# Designing a minibinder for a But2 C-terminal domain protein: a walk through the variants

The target is Ubiquitin 3 binding protein But2 C-terminal domain-containing protein, from Sphaerobolus stellatus.

Target sequence: MHFQLSTILSLSILAVSTMASPQFLPGPGVTLSFADGTTEHFPFDTCIPSAEDGLGSTVTFATFSEAVICTLFNQADCDGTVSVPVPFPPIVPVPNPFVAGFIVNSATCSSV

Starting binder, 66 residues: NKEEEKEIALEIYEKESNIAIIIAIEILEKIQGKSKKLVKKVKKLAIEILTEIYEIYEEILEEIDN

Whether a change helps or hurts binding is judged here by computation, from the score a structure prediction model gives the interface; nothing is measured in the laboratory, the structures included.

1. We begin with two replacements made together on the starting design, our first current lead: asparagine 18 to isoleucine and threonine 51 to isoleucine. The modelled interface deteriorates badly, and the lead stays as it is. In the lead, Asn18, on the binder's first helix, lightly touches the target's Pro95, Asn96 and Val99, while Thr51, on the second helix, grazes the target's Pro89 and Val92. With both isoleucines in place, the model no longer settles on a trustworthy placement, so there are no new contacts to read. Both edits trade a polar side chain for a greasy one, which may be part of the trouble, but the pair can't tell us which one matters.

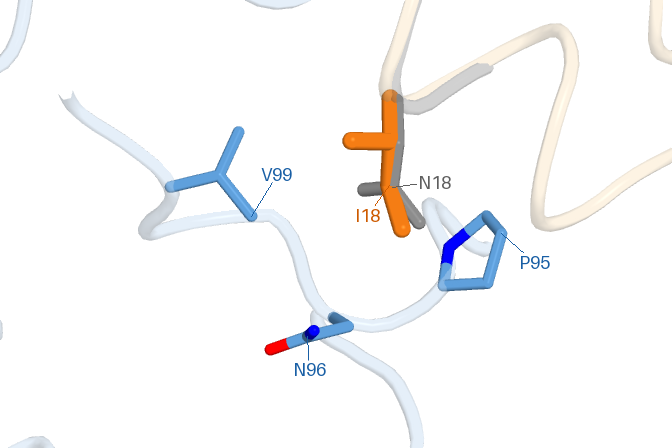
Asparagine 18 to isoleucine near the target's Pro95, Asn96 and Val99, with the variant laid onto the earlier design's pose; the old side chain is gray, the new one orange and the target's residues blue. The close-ups each come from a single predicted structure, whose polar contacts are dashed; a bond that most other predictions lack is treated as absent in the text.

2. Next comes a single replacement, isoleucine 21 to proline. It is predicted to diminish binding severely, so the lead is unchanged. Ile21 sits on the first helix, and in the lead it rests against Phe88, Pro97 and Val99 of the target, a greasy side chain among greasy neighbours. After the change the model finds no dependable arrangement of the two proteins. Proline fits poorly in the middle of a helix, so the likely reason is damage to the helix itself as much as the loss of isoleucine's contacts.

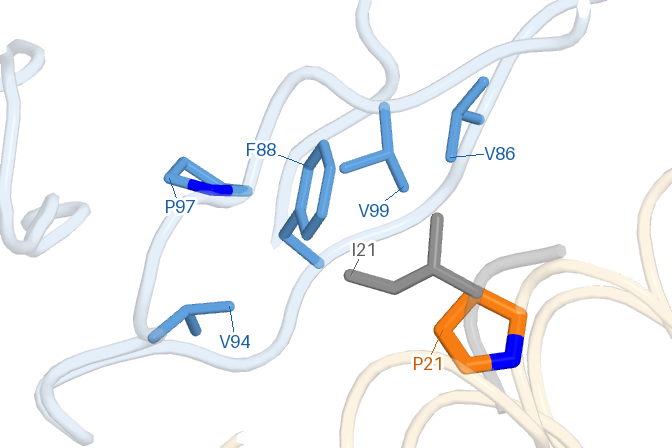
Isoleucine 21 to proline, laid onto the earlier design's pose, with the target's Val86, Phe88, Val94, Pro97 and Val99.

3. The third variant carries glutamate 29 to methionine. Again the modelled interface deteriorates by a wide margin, and we keep the lead. Glu29 lies toward the end of the first helix, where it sits against the target's Val84. One might think a greasy methionine would suit a valine better, yet the model loses its grip on where the binder belongs. The replacement removes a negative charge, and that may matter, but the one contact we have at this position doesn't explain so large a drop.

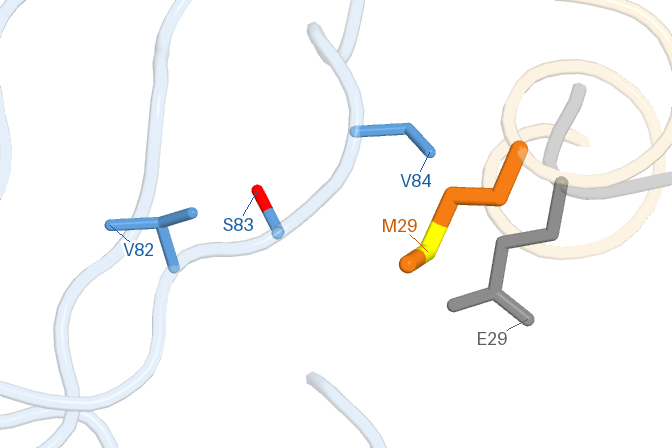
Glutamate 29 to methionine, laid onto the earlier design's pose, near the target's Val82, Ser83 and Val84.

4. Now we move to the second helix, with tyrosine 54 to glutamate. Predicted binding falls steeply, and the lead holds. Tyr54 lies against Val92 and Pro93 of the target, in a proline-rich loop. With glutamate there, no reliable placement comes out of the model. A plausible reading is that a charged side chain is a poor stand-in for an aromatic ring beside a valine and a proline.

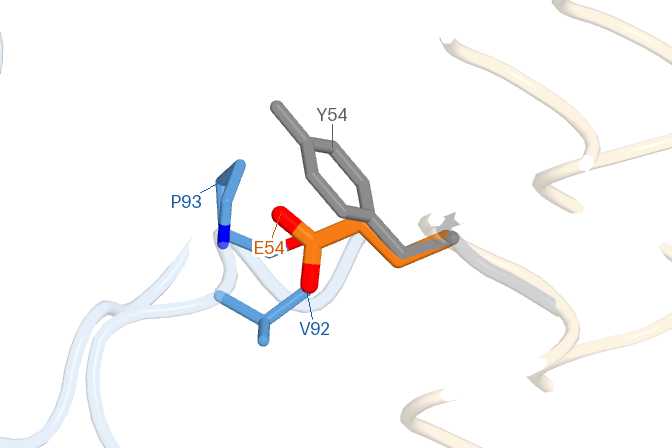
Tyrosine 54 to glutamate, laid onto the earlier design's pose, with the target's Val92 and Pro93.

5. Back to position 18 on the first helix, this time alone: asparagine 18 to histidine. The modelled interface improves greatly, and this variant becomes the current lead. Where Asn18 only skims Pro95, Asn96 and Val99, the side chain of His18 hydrogen-bonds to the target's backbone at Pro95 and Asn96 and rests against Val99. Two contacts also appear elsewhere: the binder's Leu10 now meets the target's Phe61, and its Leu50 meets Phe88. Histidine is larger than asparagine and still polar, which probably lets it do both jobs at once.

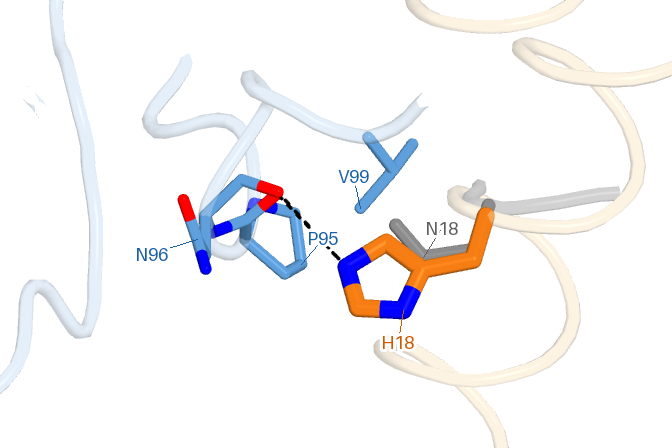
Asparagine 18 to histidine near the target's Pro95, Asn96 and Val99.

6. With His18 carried forward, we try leucine 10 to valine. Predicted binding stays about level, and the lead is retained. Leu10, near the start of the first helix, lies against the target's Phe61; the shorter valine only brushes it. Both side chains are greasy, and the model seems not to mind the thinner contact, which suggests that this spot carries little of the predicted binding.

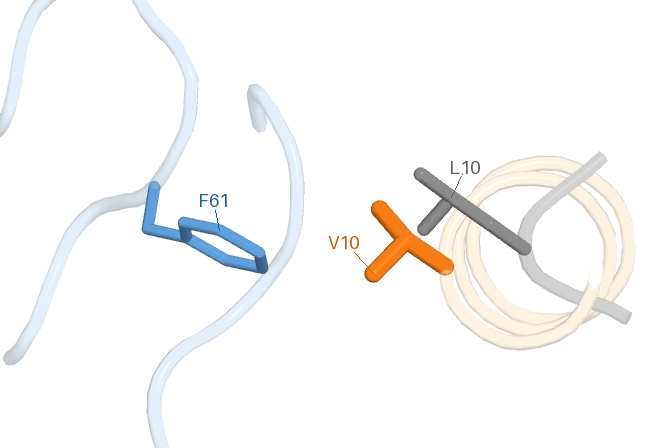
Leucine 10 to valine beside the target's Phe61.

7. We return to position 54 on the second helix with tyrosine 54 to valine. This is predicted to diminish binding heavily, and the lead survives. Tyr54 still covers Val92 and Pro93 of the target before the change; afterwards the model offers no placement we can trust. Valine is greasy, so avoiding charge isn't enough here. It is also much smaller than tyrosine and has no ring, and either could be the problem.

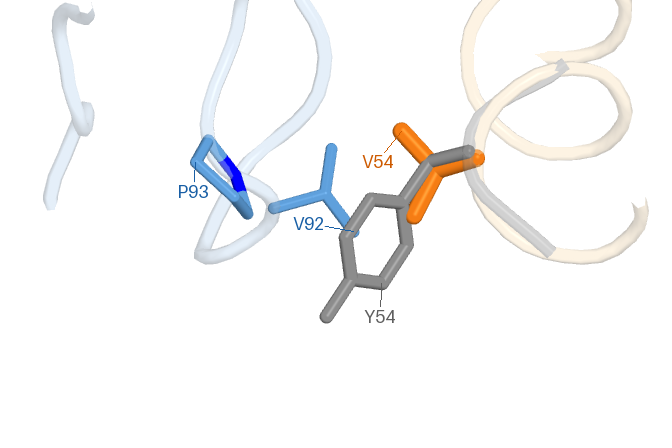
Tyrosine 54 to valine, with the target's Val92 and Pro93.

8. A somewhat larger greasy side chain is the natural follow-up: tyrosine 54 to isoleucine. The modelled interface deteriorates just as markedly, leaving the lead in place. The tyrosine's contacts with the target's Val92 and Pro93 once more give way to an arrangement the model can't pin down. Glutamate, valine and isoleucine all lack an aromatic ring, and the simplest inference covering all three is that the ring is what this position needs.

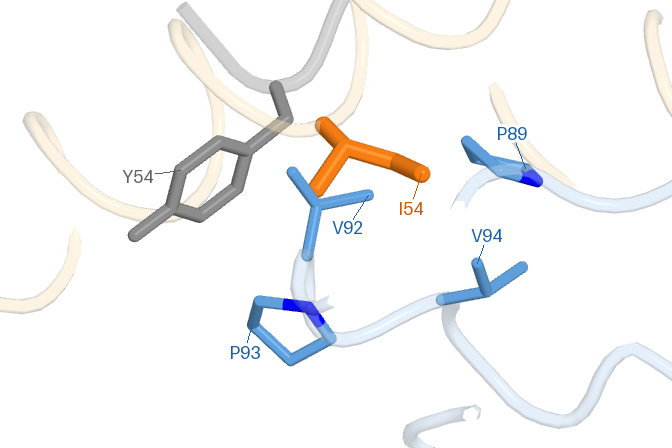
Tyrosine 54 to isoleucine, laid onto the earlier design's pose, with the target's Pro89, Val92, Pro93 and Val94.

9. At position 18 we now test histidine 18 to glutamine. Binding is predicted to weaken, clearly though not drastically, so histidine stays. Gln18 keeps the contact with the target's Val99 but loses the hydrogen bonds to the backbone of Pro95 and Asn96. On the second helix, Leu50 also loses its contact with Phe88. Glutamine is polar and could in principle form such bonds, but in this model it doesn't, and their loss is the likeliest reason for the decline.

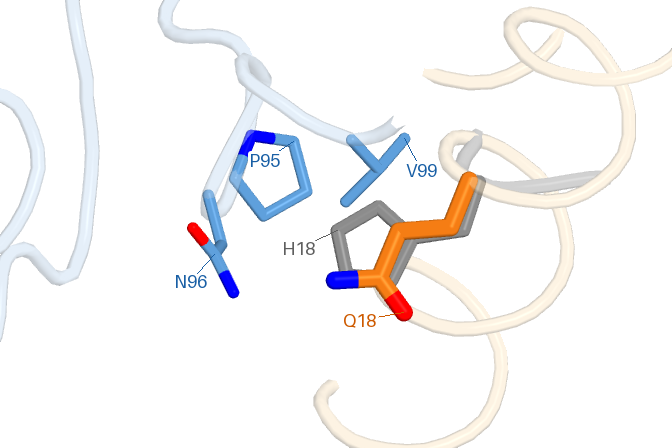
Histidine 18 to glutamine near the target's Pro95, Asn96 and Val99.

10. Position 21 on the first helix comes round again, with isoleucine 21 to methionine. The modelled interface deteriorates strongly, and the lead keeps its isoleucine. Met21 still reaches Phe88 and Pro97 of the target, but it exchanges Val99 for Val94. Nearby, Ile25 loses Ala100 and Leu50 loses Phe88. Methionine is greasy too, so greasiness alone doesn't satisfy this site; its longer, more flexible chain may simply fit less well.

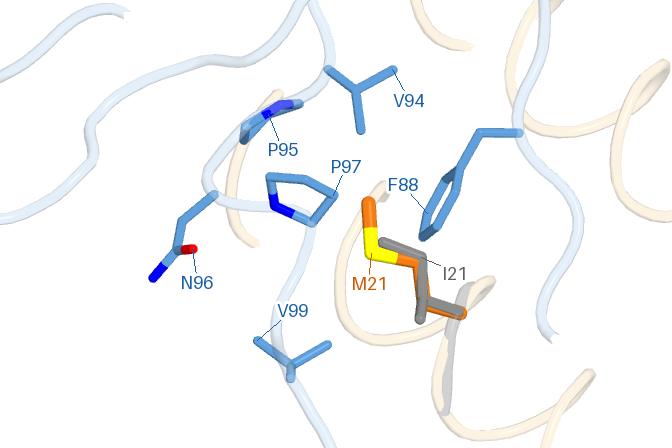
Isoleucine 21 to methionine, the old binder laid onto the new pose, with the target's Phe88, Val94, Pro95, Asn96, Pro97 and Val99.

11. Here two replacements arrive together: histidine 18 to isoleucine on the first helix and lysine 43 to phenylalanine on the second. Predicted binding drops sharply, and neither is kept. Ile18 has no hydrogen bonds to Pro95 and Asn96 and only grazes them and Val99. Phe43 keeps lysine's contacts with the target's Ile69 and Pro87 and adds Pro85. Elsewhere, Leu10 loses Phe61, Ile21 loses Val99 and Leu50 loses Phe88. The lost hydrogen bonds probably contribute, but the phenylalanine's share can't be separated out.

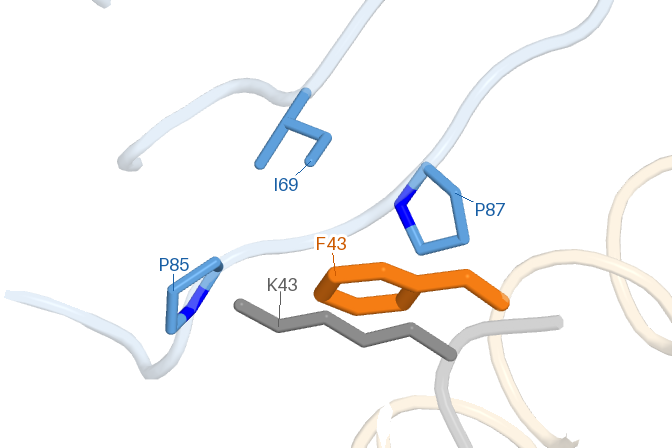
Lysine 43 to phenylalanine near the target's Ile69, Pro85 and Pro87.

12. The next replacement is tyrosine 13 to leucine, on the first helix. It is predicted to cut binding substantially, and the lead stands. Tyr13 rests against Phe61 and Pro95 of the target, and its side chain hydrogen-bonds to the backbone of Pro93. With leucine, the model has no firm idea of how the proteins meet. Leucine is greasy but can't hydrogen-bond through its side chain and has no ring, so it could not replace everything the tyrosine does.

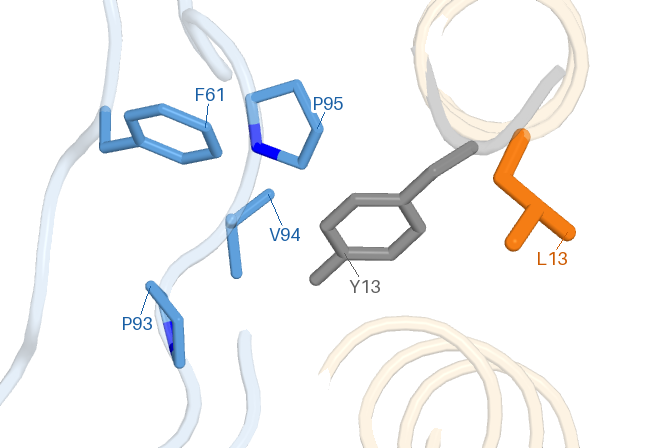
Tyrosine 13 to leucine, laid onto the earlier design's pose, with the target's Phe61, Pro93, Val94 and Pro95.

13. Another pair, both on the first helix: glutamate 14 to glutamine and glutamate 29 to asparagine. The modelled interface deteriorates, by a moderate step, and the lead is kept. What is curious is that the listed contacts don't change: residue 14 still lies against the target's Pro95, and residue 29 against Val84. The contacts therefore don't explain the result. Both edits remove a negative charge, which may be relevant, but the pair leaves open which position is responsible.

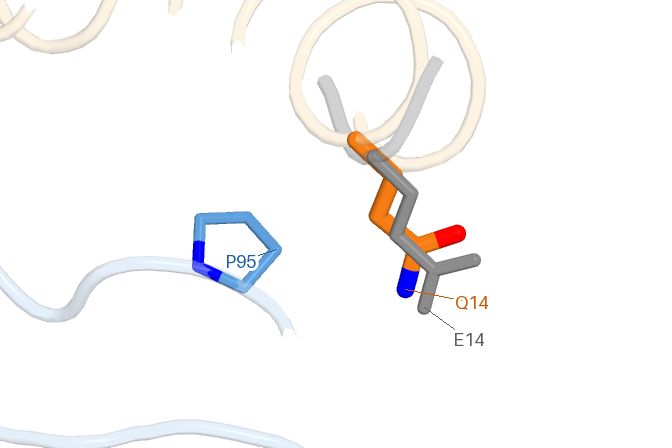
Glutamate 14 to glutamine beside the target's Pro95.

14. Once more at position 18, we look at histidine 18 to aspartate. Predicted binding suffers a large loss, and histidine remains. Asp18 makes only faint contact with the target's Pro95, Asn96 and Val99, without the hydrogen bonds. The whole binder also shifts in its placement, and Ile21 loses Val99. Aspartate is polar but shorter than histidine and negatively charged, so polarity by itself seems insufficient at this position.

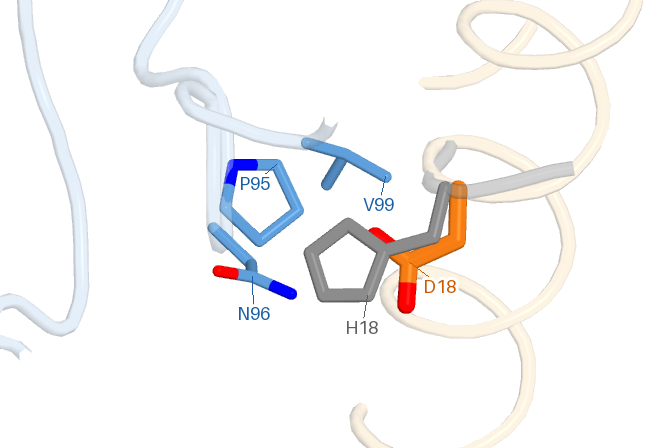
Histidine 18 to aspartate near the target's Pro95, Asn96 and Val99.

15. Position 43, on the second helix, now gets a test of its own: lysine 43 to leucine. The modelled interface deteriorates greatly, and the lysine stays. Leu43 keeps the target's Pro87 but gives up Ile69, and Leu50 loses Phe88. It is tempting to expect a greasy side chain to do well beside Ile69 and Pro87. The model disagrees, perhaps because this position favours a polar side chain.

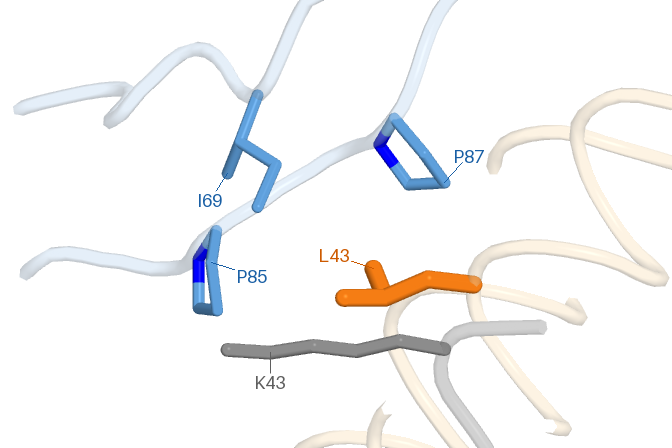
Lysine 43 to leucine near the target's Ile69, Pro85 and Pro87.

16. Between the helices, in the connecting loop, we try glutamine 32 to leucine. This is predicted to diminish binding by a large amount, so the lead is untouched. Gln32 has only a marginal contact with the target's Val84, yet after the change the model can't place the binder with any assurance. The contact is too slight to explain such a loss. All we can say is that swapping a polar side chain for a greasy one is poorly tolerated here.

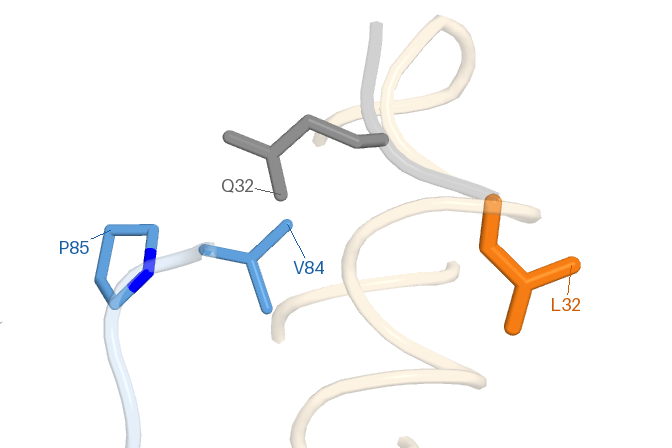
Glutamine 32 to leucine, laid onto the earlier design's pose, with the target's Val84 and Pro85.

17. Position 43 again, with lysine 43 to asparagine. The modelled interface improves, by a clear step, and this variant becomes the current lead. Asn43 still touches the target's Pro87 but no longer reaches Ile69. So the gain comes despite a lost contact, and the contacts don't account for it. Asparagine is smaller than lysine and uncharged, but polar like it, which at least agrees with the poor showing of leucine.

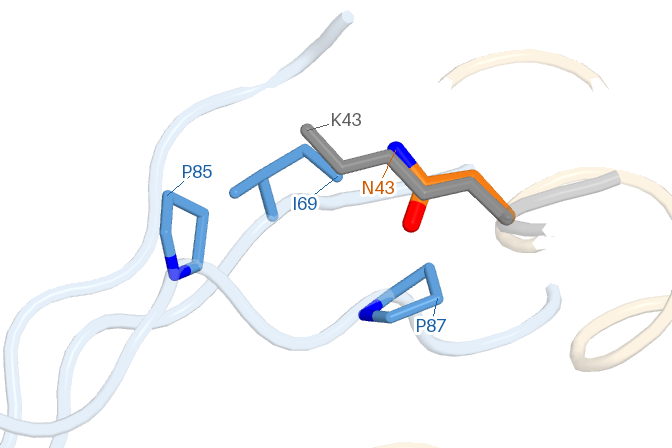
Lysine 43 to asparagine near the target's Ile69, Pro85 and Pro87.

18. Building on His18 and Asn43, we make two replacements at once: isoleucine 19 to lysine on the first helix and glutamate 52 to lysine on the second. Together they are predicted to boost binding, again by a clear step, and both are carried forward. Neither position has a lasting contact with the target, before or after. The contacts therefore offer no explanation, and the credit can't be divided between the two lysines.

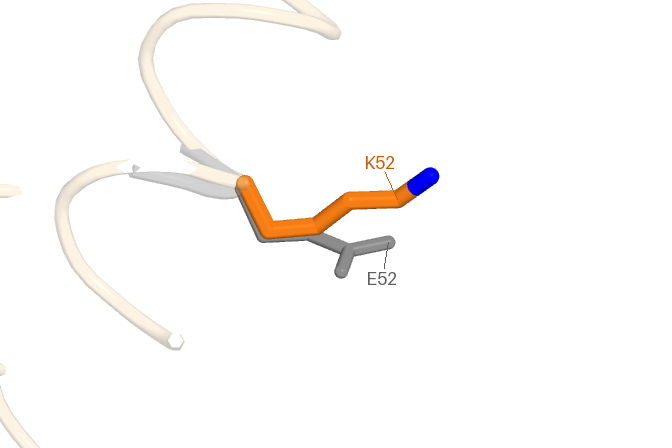
Glutamate 52 to lysine, with no target residue close enough to be drawn.

That last variant is the best design overall, and its modelled interface is far better than the starting one. It carries His18, Lys19, Asn43 and Lys52.

Final binder: NKEEEKEIALEIYEKESHKAIIIAIEILEKIQGKSKKLVKKVNKLAIEILTKIYEIYEEILEEIDN

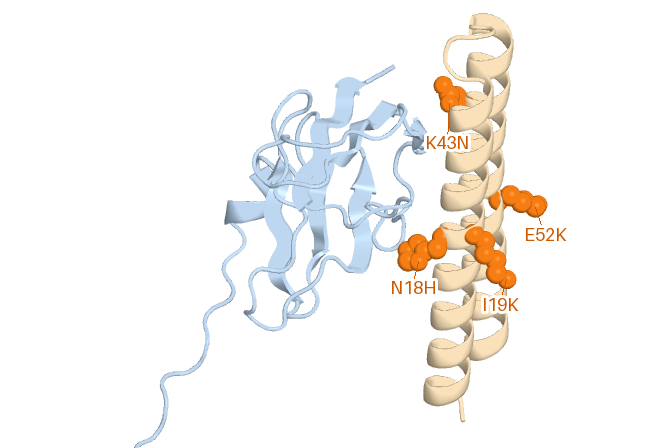
The whole final complex, with the target in pale blue, the binder in pale orange and the side chains that differ from the start as orange spheres.

So what does this target want from a binder? It presents a largely greasy, proline-rich surface, and the predictions favor matching it with particular shapes rather than with grease everywhere. Position 18 is the clearest case: histidine, hydrogen-bonding to the backbone of the target's Pro95 and Asn96 while touching Val99, outranks asparagine, glutamine and aspartate. Isoleucine there appears only in losing pairs, so its own effect is less certain.

Keep tyrosine at 54, against Val92 and Pro93, where every ringless replacement fails, and at 13, where leucine fails. Keep isoleucine at 21, beside Phe88 and Val99; proline and methionine both do badly. At 43, near Pro87, the predictions favor a small polar side chain, with asparagine ahead of lysine and leucine far behind. Phenylalanine was tried only alongside another change.

Glutamate at 29 is worth keeping, since methionine costs a great deal, though the asparagine result is tangled up with the edit at 14. Glutamine at 32 also looks better left alone than made greasy. Position 10 is more forgiving, at least between leucine and valine. The lysines at 19 and 52 help as a pair, for reasons the contacts don't reveal. Finally, Ile25, Ile47 and Leu50 of the binder meet Val86, Phe88 and their neighbours in the final model, but no replacement tests them, so their importance remains an expectation.